# Mutating a minibinder against an SRPBCC family protein

The target was an SRPBCC family protein from Propionibacteriaceae.

Target sequence: MPGLNVVEVGVHGMTRFVVEFESALPPEELWRKLWELSRHSTAVPFTKVSSDDGSALRAGSHFVARTALGPLRFDDHMLVNRWQPPNYVVIIKTGPVLTGTIHASIEAVGTGSRLHWEQDFSVRGVPDVLATLVRMPVAVGYSRVLRRITG

Starting minibinder: EEEEEEEEEEILAALASNFPQLFYLLQELAKDDKKKGGNTKETRKIIRKAYKIIMEIIELVIALEDRQ

Predicted structure:
């Protein structure tokens, strides 16, 4: 049954969304694919994702997703607050526009795994109604990107 | 079958371009918020553009969901 083809997106409270899906990959492999930043660059059009020094991520690492479409530029800055491979990571968005916190966990399910991506998504200086409306498209986008990164 | 694959590619391409535009507009709104006494007409124009893009993204997502 292709339950993994269904976009599973939940909006919880005013600022939070959840993306959850199962993978045939064991936790260690899912984790490796998830945090290999080059895979993010491939999966997100017009966007390059890189760490400050090119090193593998760990607690205290900074990384940025830089989006460019012609003259339009946007940087999404992140800090790894907690790093517990292959099961758990906390990432804080630290830029001037996008804020909030990501809690991503991976648990074993049979010979595969399940990703639970919970994100407080906020936008600095934007009317609440607009921020709320943005959250759903963003959640769907994350769901598709995460599946692409880990496939 | 081939027409369905080409249509899906068009939907995905449109989605891909809408998100950078949306995030850019959100960035512009954040700048205008710091200038609350500034150009209110420009702020309303940016908000209207953002709403249009959000609606386009939603329509594209619905079209994509119908194909699964």
């Amino acid at each position: 049954m292709p339950g993994l083809n269904v976009v599973e997106v939940g909006v919880h409270g005013m600022t939070r969304f959840v993306v959850e899906f199962e993978s045939a990959l064991p936790p260690e492999e899912l984790w490796r694919k998830l945090w290999e930043l080059s895979r993010h660059s491939t999966a997100v059009p017009f966007t390059k994702v890189s760490s400050d020094d090119g090193s593998a991520l760990r607690a205290g690492s900074h990384f940025v997703a830089r989006t460019a479409l012609g003259p339009l530029r946007f940087d999404d800055h992140m800090l790894v607050n907690r790093w517990q491979p292959p099961n758990y990571v906390v990432i804080i968005k630290t830029g001037p526009v996008l804020t909030g916190t990501i809690h991503a966990s991976i648990e074993a399910v049979g010979t595969g795994s399940r990703l639970h991506w919970e994100q407080d998504f906020s936008v600095r200086g934007v009317p609440d109604v607009l921020a709320t409306l943005v959250r759903m498209p963003v959640a769907v986008g994350y769901s598709r990107v995460l599946r692409r990164i880990t496939g | 079958e081939e027409e369905e694959e080409e249509e899906e590619e068009e939907i995905l391409a449109a989605l891909a371009s809408n998100f950078p535009q949306l995030f850019y507009l959100l960035q512009e709104l954040a700048k205008d918020d710091k200038k609350k006494g500034g150009n209110t007409k420009e702020t309303r124009k940016i908000i209207r553009k953002a709403y249009k893009i959000i609606m386009e993204i939603i329509e594209l997502v619905i079209a994509l969901e119908d194909r699964q």

All structures and outcomes here were computed, and none was tested experimentally.

## 1. I57M

With I57M, predicted affinity increased. In the binder's second helix, Met57 lay against target Pro137, as isoleucine had. Its flexible, unbranched chain may have let the helices settle differently: binder Ile47 and Ile54 gained target Leu130, although the first helix lost contact with target Val134 and Val138. This variant became the working design.

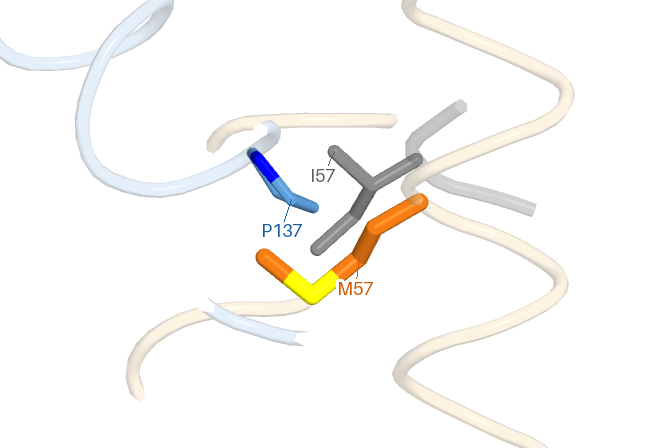
I57M beside target Pro137, with the old side chain gray, the new one orange and target residues blue. In every panel, a dashed line is a polar contact in that particular model; the text goes by what most predictions agree on, which may be fewer bonds.

## 2. I11L, S17A, Q68P

Together, I11L, S17A and Q68P lowered predicted affinity sharply, leaving no reliable placement on the target. Of the replaced binder residues, only first-helix Ser17 had a steady partner, target Phe46. Alanine is similarly small, so the contacts offered little explanation.

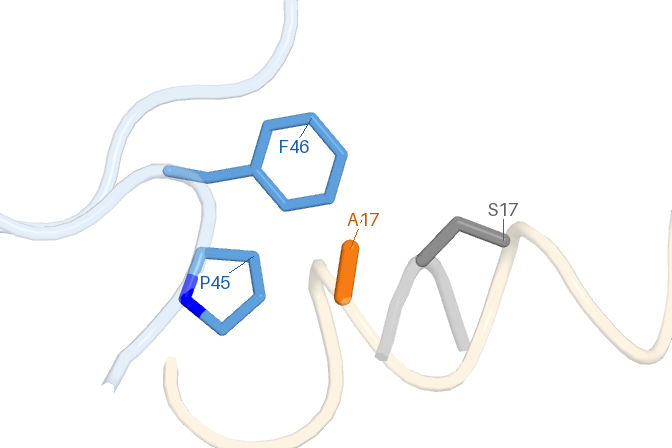
S17A near target Pro45 and Phe46, overlaid on the earlier pose.

## 3. Q21H, F23D, L29Q

The variant carrying Q21H, F23D and L29Q ranked far lower, and its binding mode was uncertain. In the first helix, Gln21 had touched target Leu72, Leu29 target Val126, and Phe23 target Phe74, Leu98 and Phe121. Burying aspartate among those hydrophobic residues would be costly, making F23D a plausible but unproven cause.

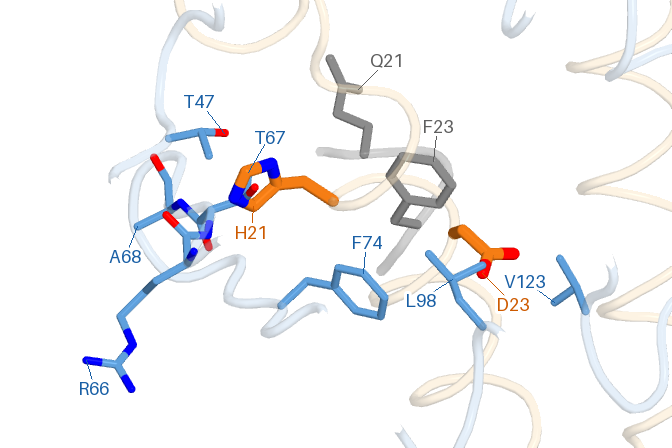
Q21H and F23D overlaid on the earlier pose, with target residues including Thr67, Phe74 and Leu98.

## 4. E8D, S17K, I47V

E8D, S17K and I47V were predicted to impair binding severely, and no dependable complex emerged. Binder Glu8 had formed a salt bridge with target Arg144, Ser17 had met target Phe46, and Ile47 had rested on target Pro127 and Leu130. The shorter aspartate and valine might have fallen short, or lysine might have crowded the phenylalanine.

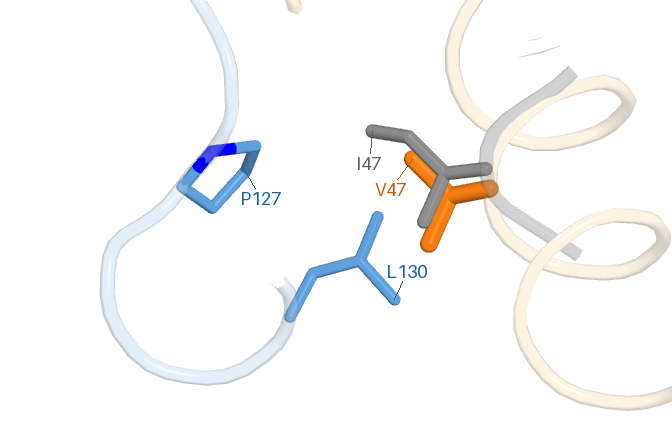
I47V beside target Pro127 and Leu130.

## 5. L29Y

Predicted affinity decreased with L29Y alone. Binder Leu29 had packed against target Val126, whereas Tyr29 only grazed target Leu72 in a shifted pose, and binder Ser17 left target Phe46. The larger ring apparently fitted poorly in this particular design.

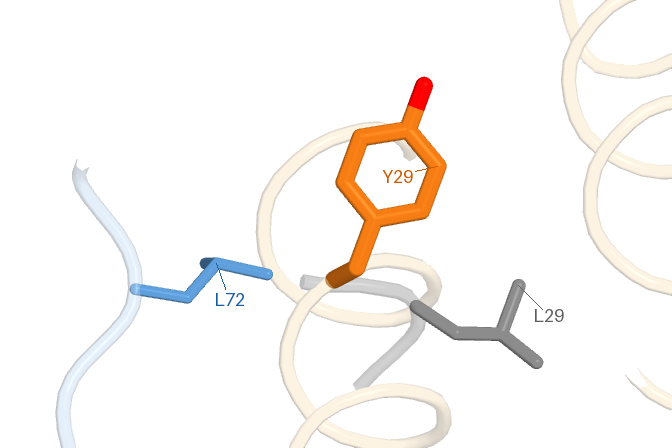
L29Y near target Leu72, with the old binder overlaid on the new pose.

## 6. L22E, Y24V, L29V

Combining L22E, Y24V and L29V gave much lower predicted affinity and no trustworthy pose. Binder Leu22 had brushed target Val134, while Tyr24 and Leu29 had covered target Leu72 and Val126. Adding charge near a nonpolar surface while shrinking two packing residues may have cost too much, and valine also favors helices less than leucine does.

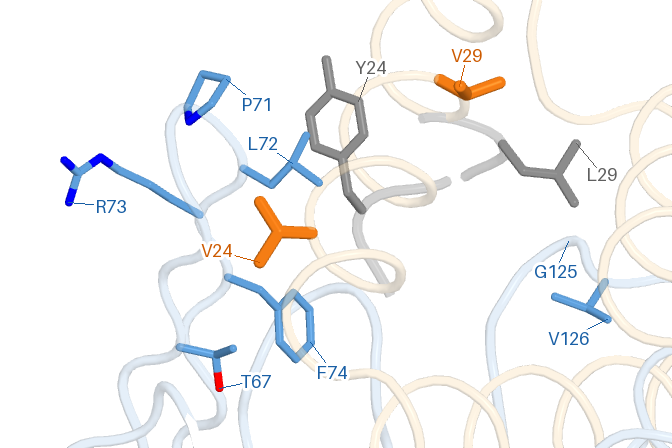
L29V and Y24V overlaid on the earlier pose, with target residues including Leu72 and Val126.

## 7. F23Y, Y51V, I54L

F23Y, Y51V and I54L ranked far lower as a set, with the binder's position unresolved. Tyr23 would have brought a hydroxyl toward the nonpolar target residues around Phe74. In the binder's second helix, Tyr51 and Ile54 had shared target Leu130 and Leu133, packing that a smaller valine and a differently branched leucine could have disturbed.

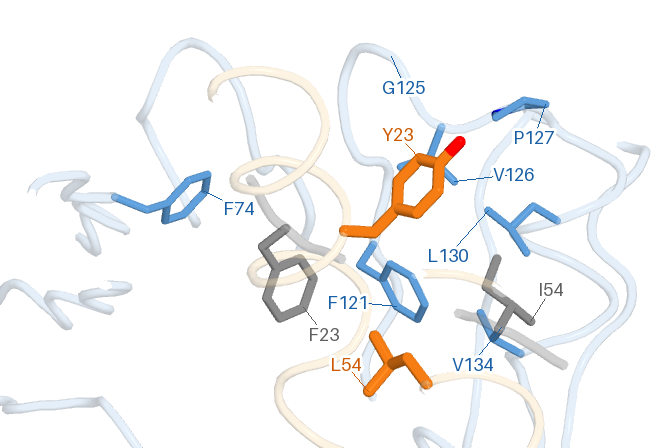
F23Y and I54L with target residues including Phe74, Phe121, Leu130 and Val134.

## 8. Q27Y, V61Y, Q68D

Predicted affinity fell steeply with Q27Y, V61Y and Q68D, and the complex could not be modelled with confidence. Binder Gln27 had hydrogen-bonded to the backbone of target Arg73, a bond tyrosine was unlikely to reproduce. Binder Val61 had sat against target Met136, Pro137 and Val140, perhaps with no room for a ring. The binder's terminal Gln68 had no steady partner.

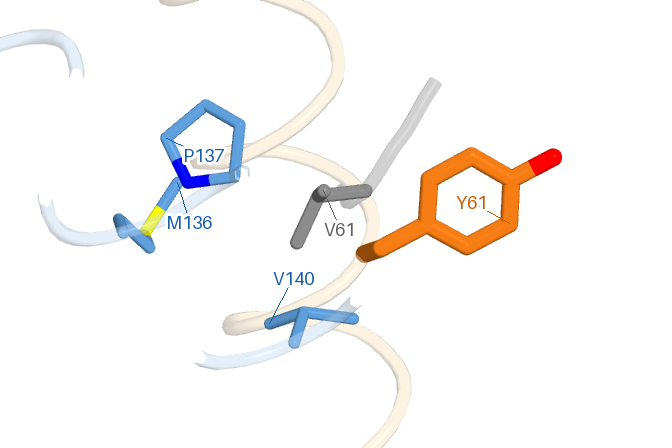
V61Y near target Met136, Pro137 and Val140, overlaid on the earlier pose.

## 9. Y24F, A30E, I58M

Y24F, A30E and I58M left predicted affinity about the same. Binder Phe24 kept target Leu72, suggesting the tyrosine hydroxyl was dispensable. Glu30 reached target Pro96, Val97 and Arg124, where alanine had only skimmed the arginine. Met58 kept target Met136 and Pro137 but lost Leu133. Gains and losses may have cancelled, and the working design stayed unchanged.

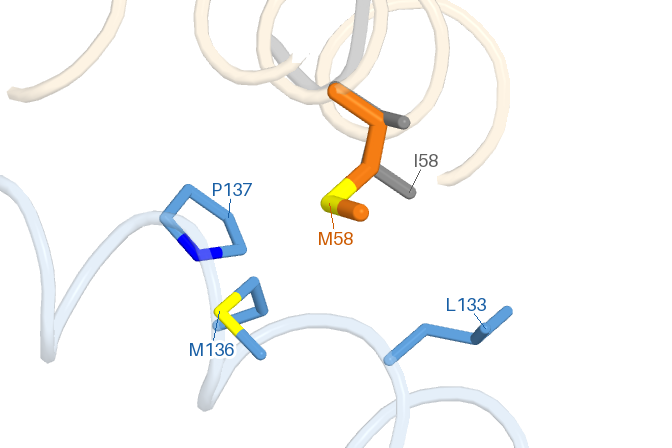
I58M beside target Leu133, Met136 and Pro137.

## 10. P20A, L22V, L26F

P20A, L22V and L26F were predicted to improve binding. Binder Leu26 had touched target Val123, and the broader Phe26 spread onto Val126, Leu130 and Val134 as well. Ala20 kept target Leu69 but gave up Phe46 and Thr67, while Val22 remained marginal. Better filling of the hydrophobic surface, or removing proline from the first helix, could explain the gain. All three mutations were carried forward.

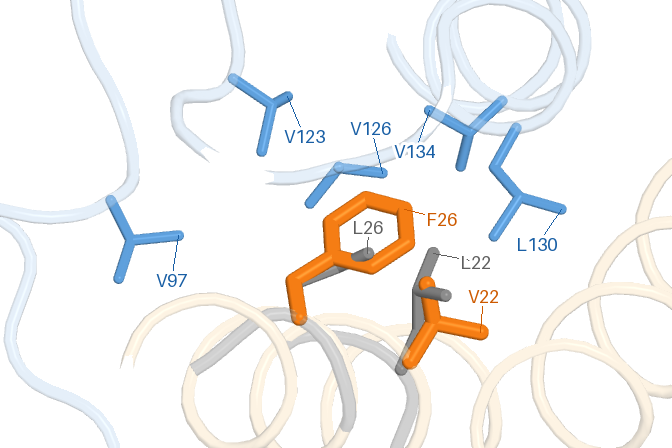
L26F and L22V with target Val97, Val123, Val126, Leu130 and Val134.

## 11. R67I

R67I made no appreciable difference to predicted affinity. Near the end of the binder's second helix, neither side chain engaged the target steadily. Binder Leu12 picked up target Arg144 elsewhere, but the variant was not adopted.

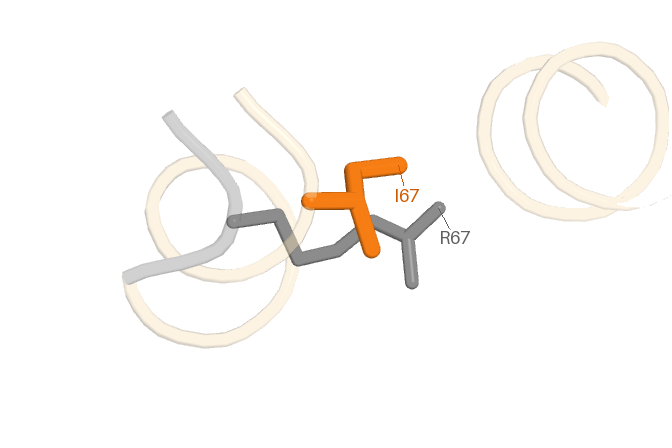
R67I, with no target residue close enough to draw.

## 12. A16Q, F23L, D32N, K36P

The variant with A16Q, F23L, D32N and K36P ranked about level with the working design. Binder Gln16 kept target Pro45 and Phe46, adding Val44 and a hydrogen bond to Thr47. Leu23, smaller but still hydrophobic, held target Phe74 and Leu98 while losing Phe121. Binder positions 32 and 36 stayed off the interface. The trade seemed even, and nothing was kept.

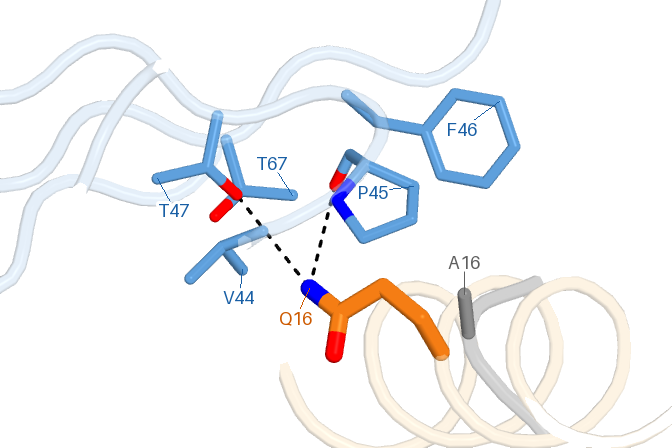
A16Q with target Val44, Pro45, Phe46, Thr47 and Thr67.

## 13. F19Q, A50I, V61A, R67I

Predicted affinity was higher with F19Q, A50I, V61A and R67I. Binder Ile50 packed against target Leu130, which alanine had scarcely reached. Ala61 retained target Met136, Pro137 and Val140 with less bulk, and Gln19 kept target Val138 but released Pro137. Binder Met55 and Met57 gained target Leu133 and Val134 respectively, so the second helix may have seated better. R67I, neutral alone and still off the interface, probably contributed little. This became the working design.

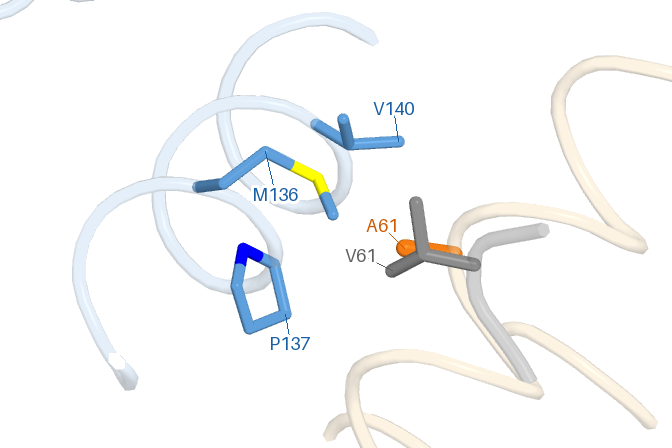
V61A beside target Met136, Pro137 and Val140.

## 14. S17A, Q21I, F23L, L29Y

S17A, Q21I, F23L and L29Y barely moved predicted affinity and were not retained. Binder Ala17 kept target Phe46, Ile21 kept target Leu69 but lost Leu72, and Leu23 lost target Phe121 and Val138. Tyr29 now lay along target Gly125, Val126 and Pro127. Its contrast with variant 5 suggested that the ring's fit depended on the surrounding binder residues.

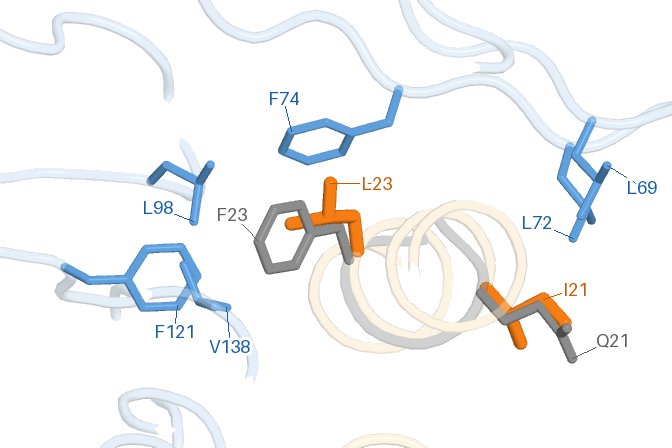
F23L and Q21I with target Leu69, Leu72, Phe74, Leu98, Phe121 and Val138.

## 15. L15K, A16Q, Q27L, Y51N

With L15K, A16Q, Q27L and Y51N, predicted affinity dropped greatly and no convincing pose remained. Binder Leu27 could not make glutamine's side-chain hydrogen bond to the target Arg73 backbone, and Asn51 offered target Leu133 a small polar group in place of a ring. Lys15 added charge where leucine had grazed target Pro137 and Gly141. A16Q, tolerated in variant 12, was a less likely cause.

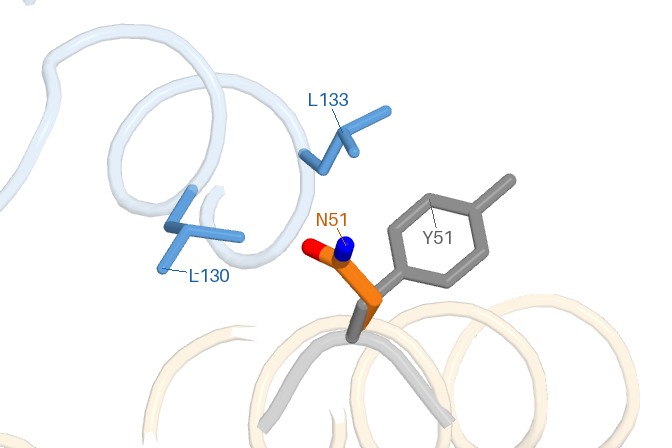
Y51N near target Leu130 and Leu133, overlaid on the earlier pose.

## 16. E9R, Y24F, I50L, Y51W

Predicted affinity held roughly steady with E9R, Y24F, I50L and Y51W. Binder Arg9 turned a salt bridge with target Arg148 into a pairing of like charges. Phe24 and Leu50 preserved contact with target Leu72 and Leu130 respectively, while Trp51 spanned target Leu130 as well as Leu133, possibly offsetting the repulsion. The working design was retained.

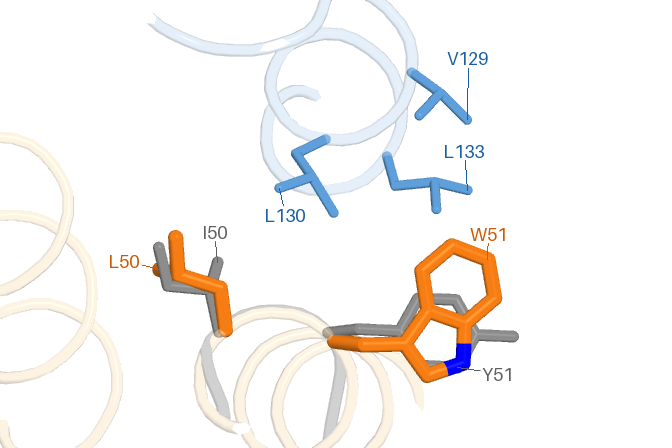
Y51W and I50L with target Val129, Leu130 and Leu133.

## The final design and the target's preferences

Variant 13 was the best overall, ranking far higher than the start with a confidently predicted interface. It carried F19Q, P20A, L22V, L26F, A50I, I57M, V61A and R67I.

Final sequence: EEEEEEEEEEILAALASNQAQVFYLFQELAKDDKKKGGNTKETRKIIRKIYKIIMEMIELAIALEDIQ

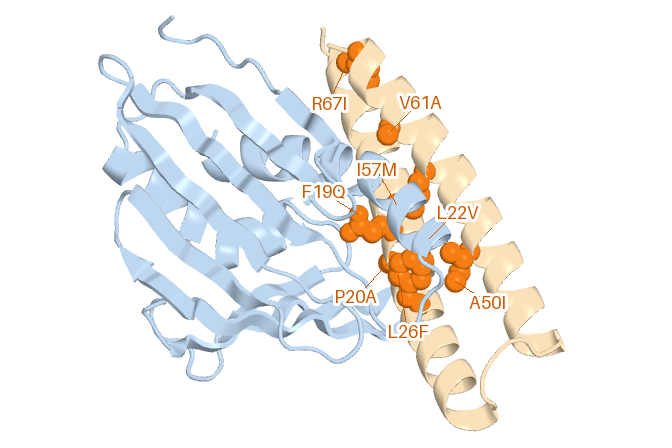
The final complex, with the target pale blue, the binder pale orange and side chains differing from the start as orange spheres.

The predictions favored a largely hydrophobic face built from both binder helices. On the first, this meant phenylalanine or leucine at 23 against target Phe74 and Leu98, an aromatic at 24 against target Leu72, and phenylalanine at 26 across target Val123, Val126 and Val134. On the second, it meant aliphatic residues at 47, 50 and 54 and a ring at 51 around target Leu130 and Leu133, with methionine at 57 and a small residue at 61 near target Pro137.

Polar contacts completed the modelled interface. Binder Gln27 bonded to the target Arg73 backbone, and binder Glu8 and Glu9 paired with target Arg144 and Arg148, though the latter pair appeared dispensable.

The predictions argued against charged or hydroxyl-bearing side chains at binder position 23, small ones at 51, a bulky one at 61, and replacing Gln27. Each of those mutations came alongside others, so these cautions remained inferences.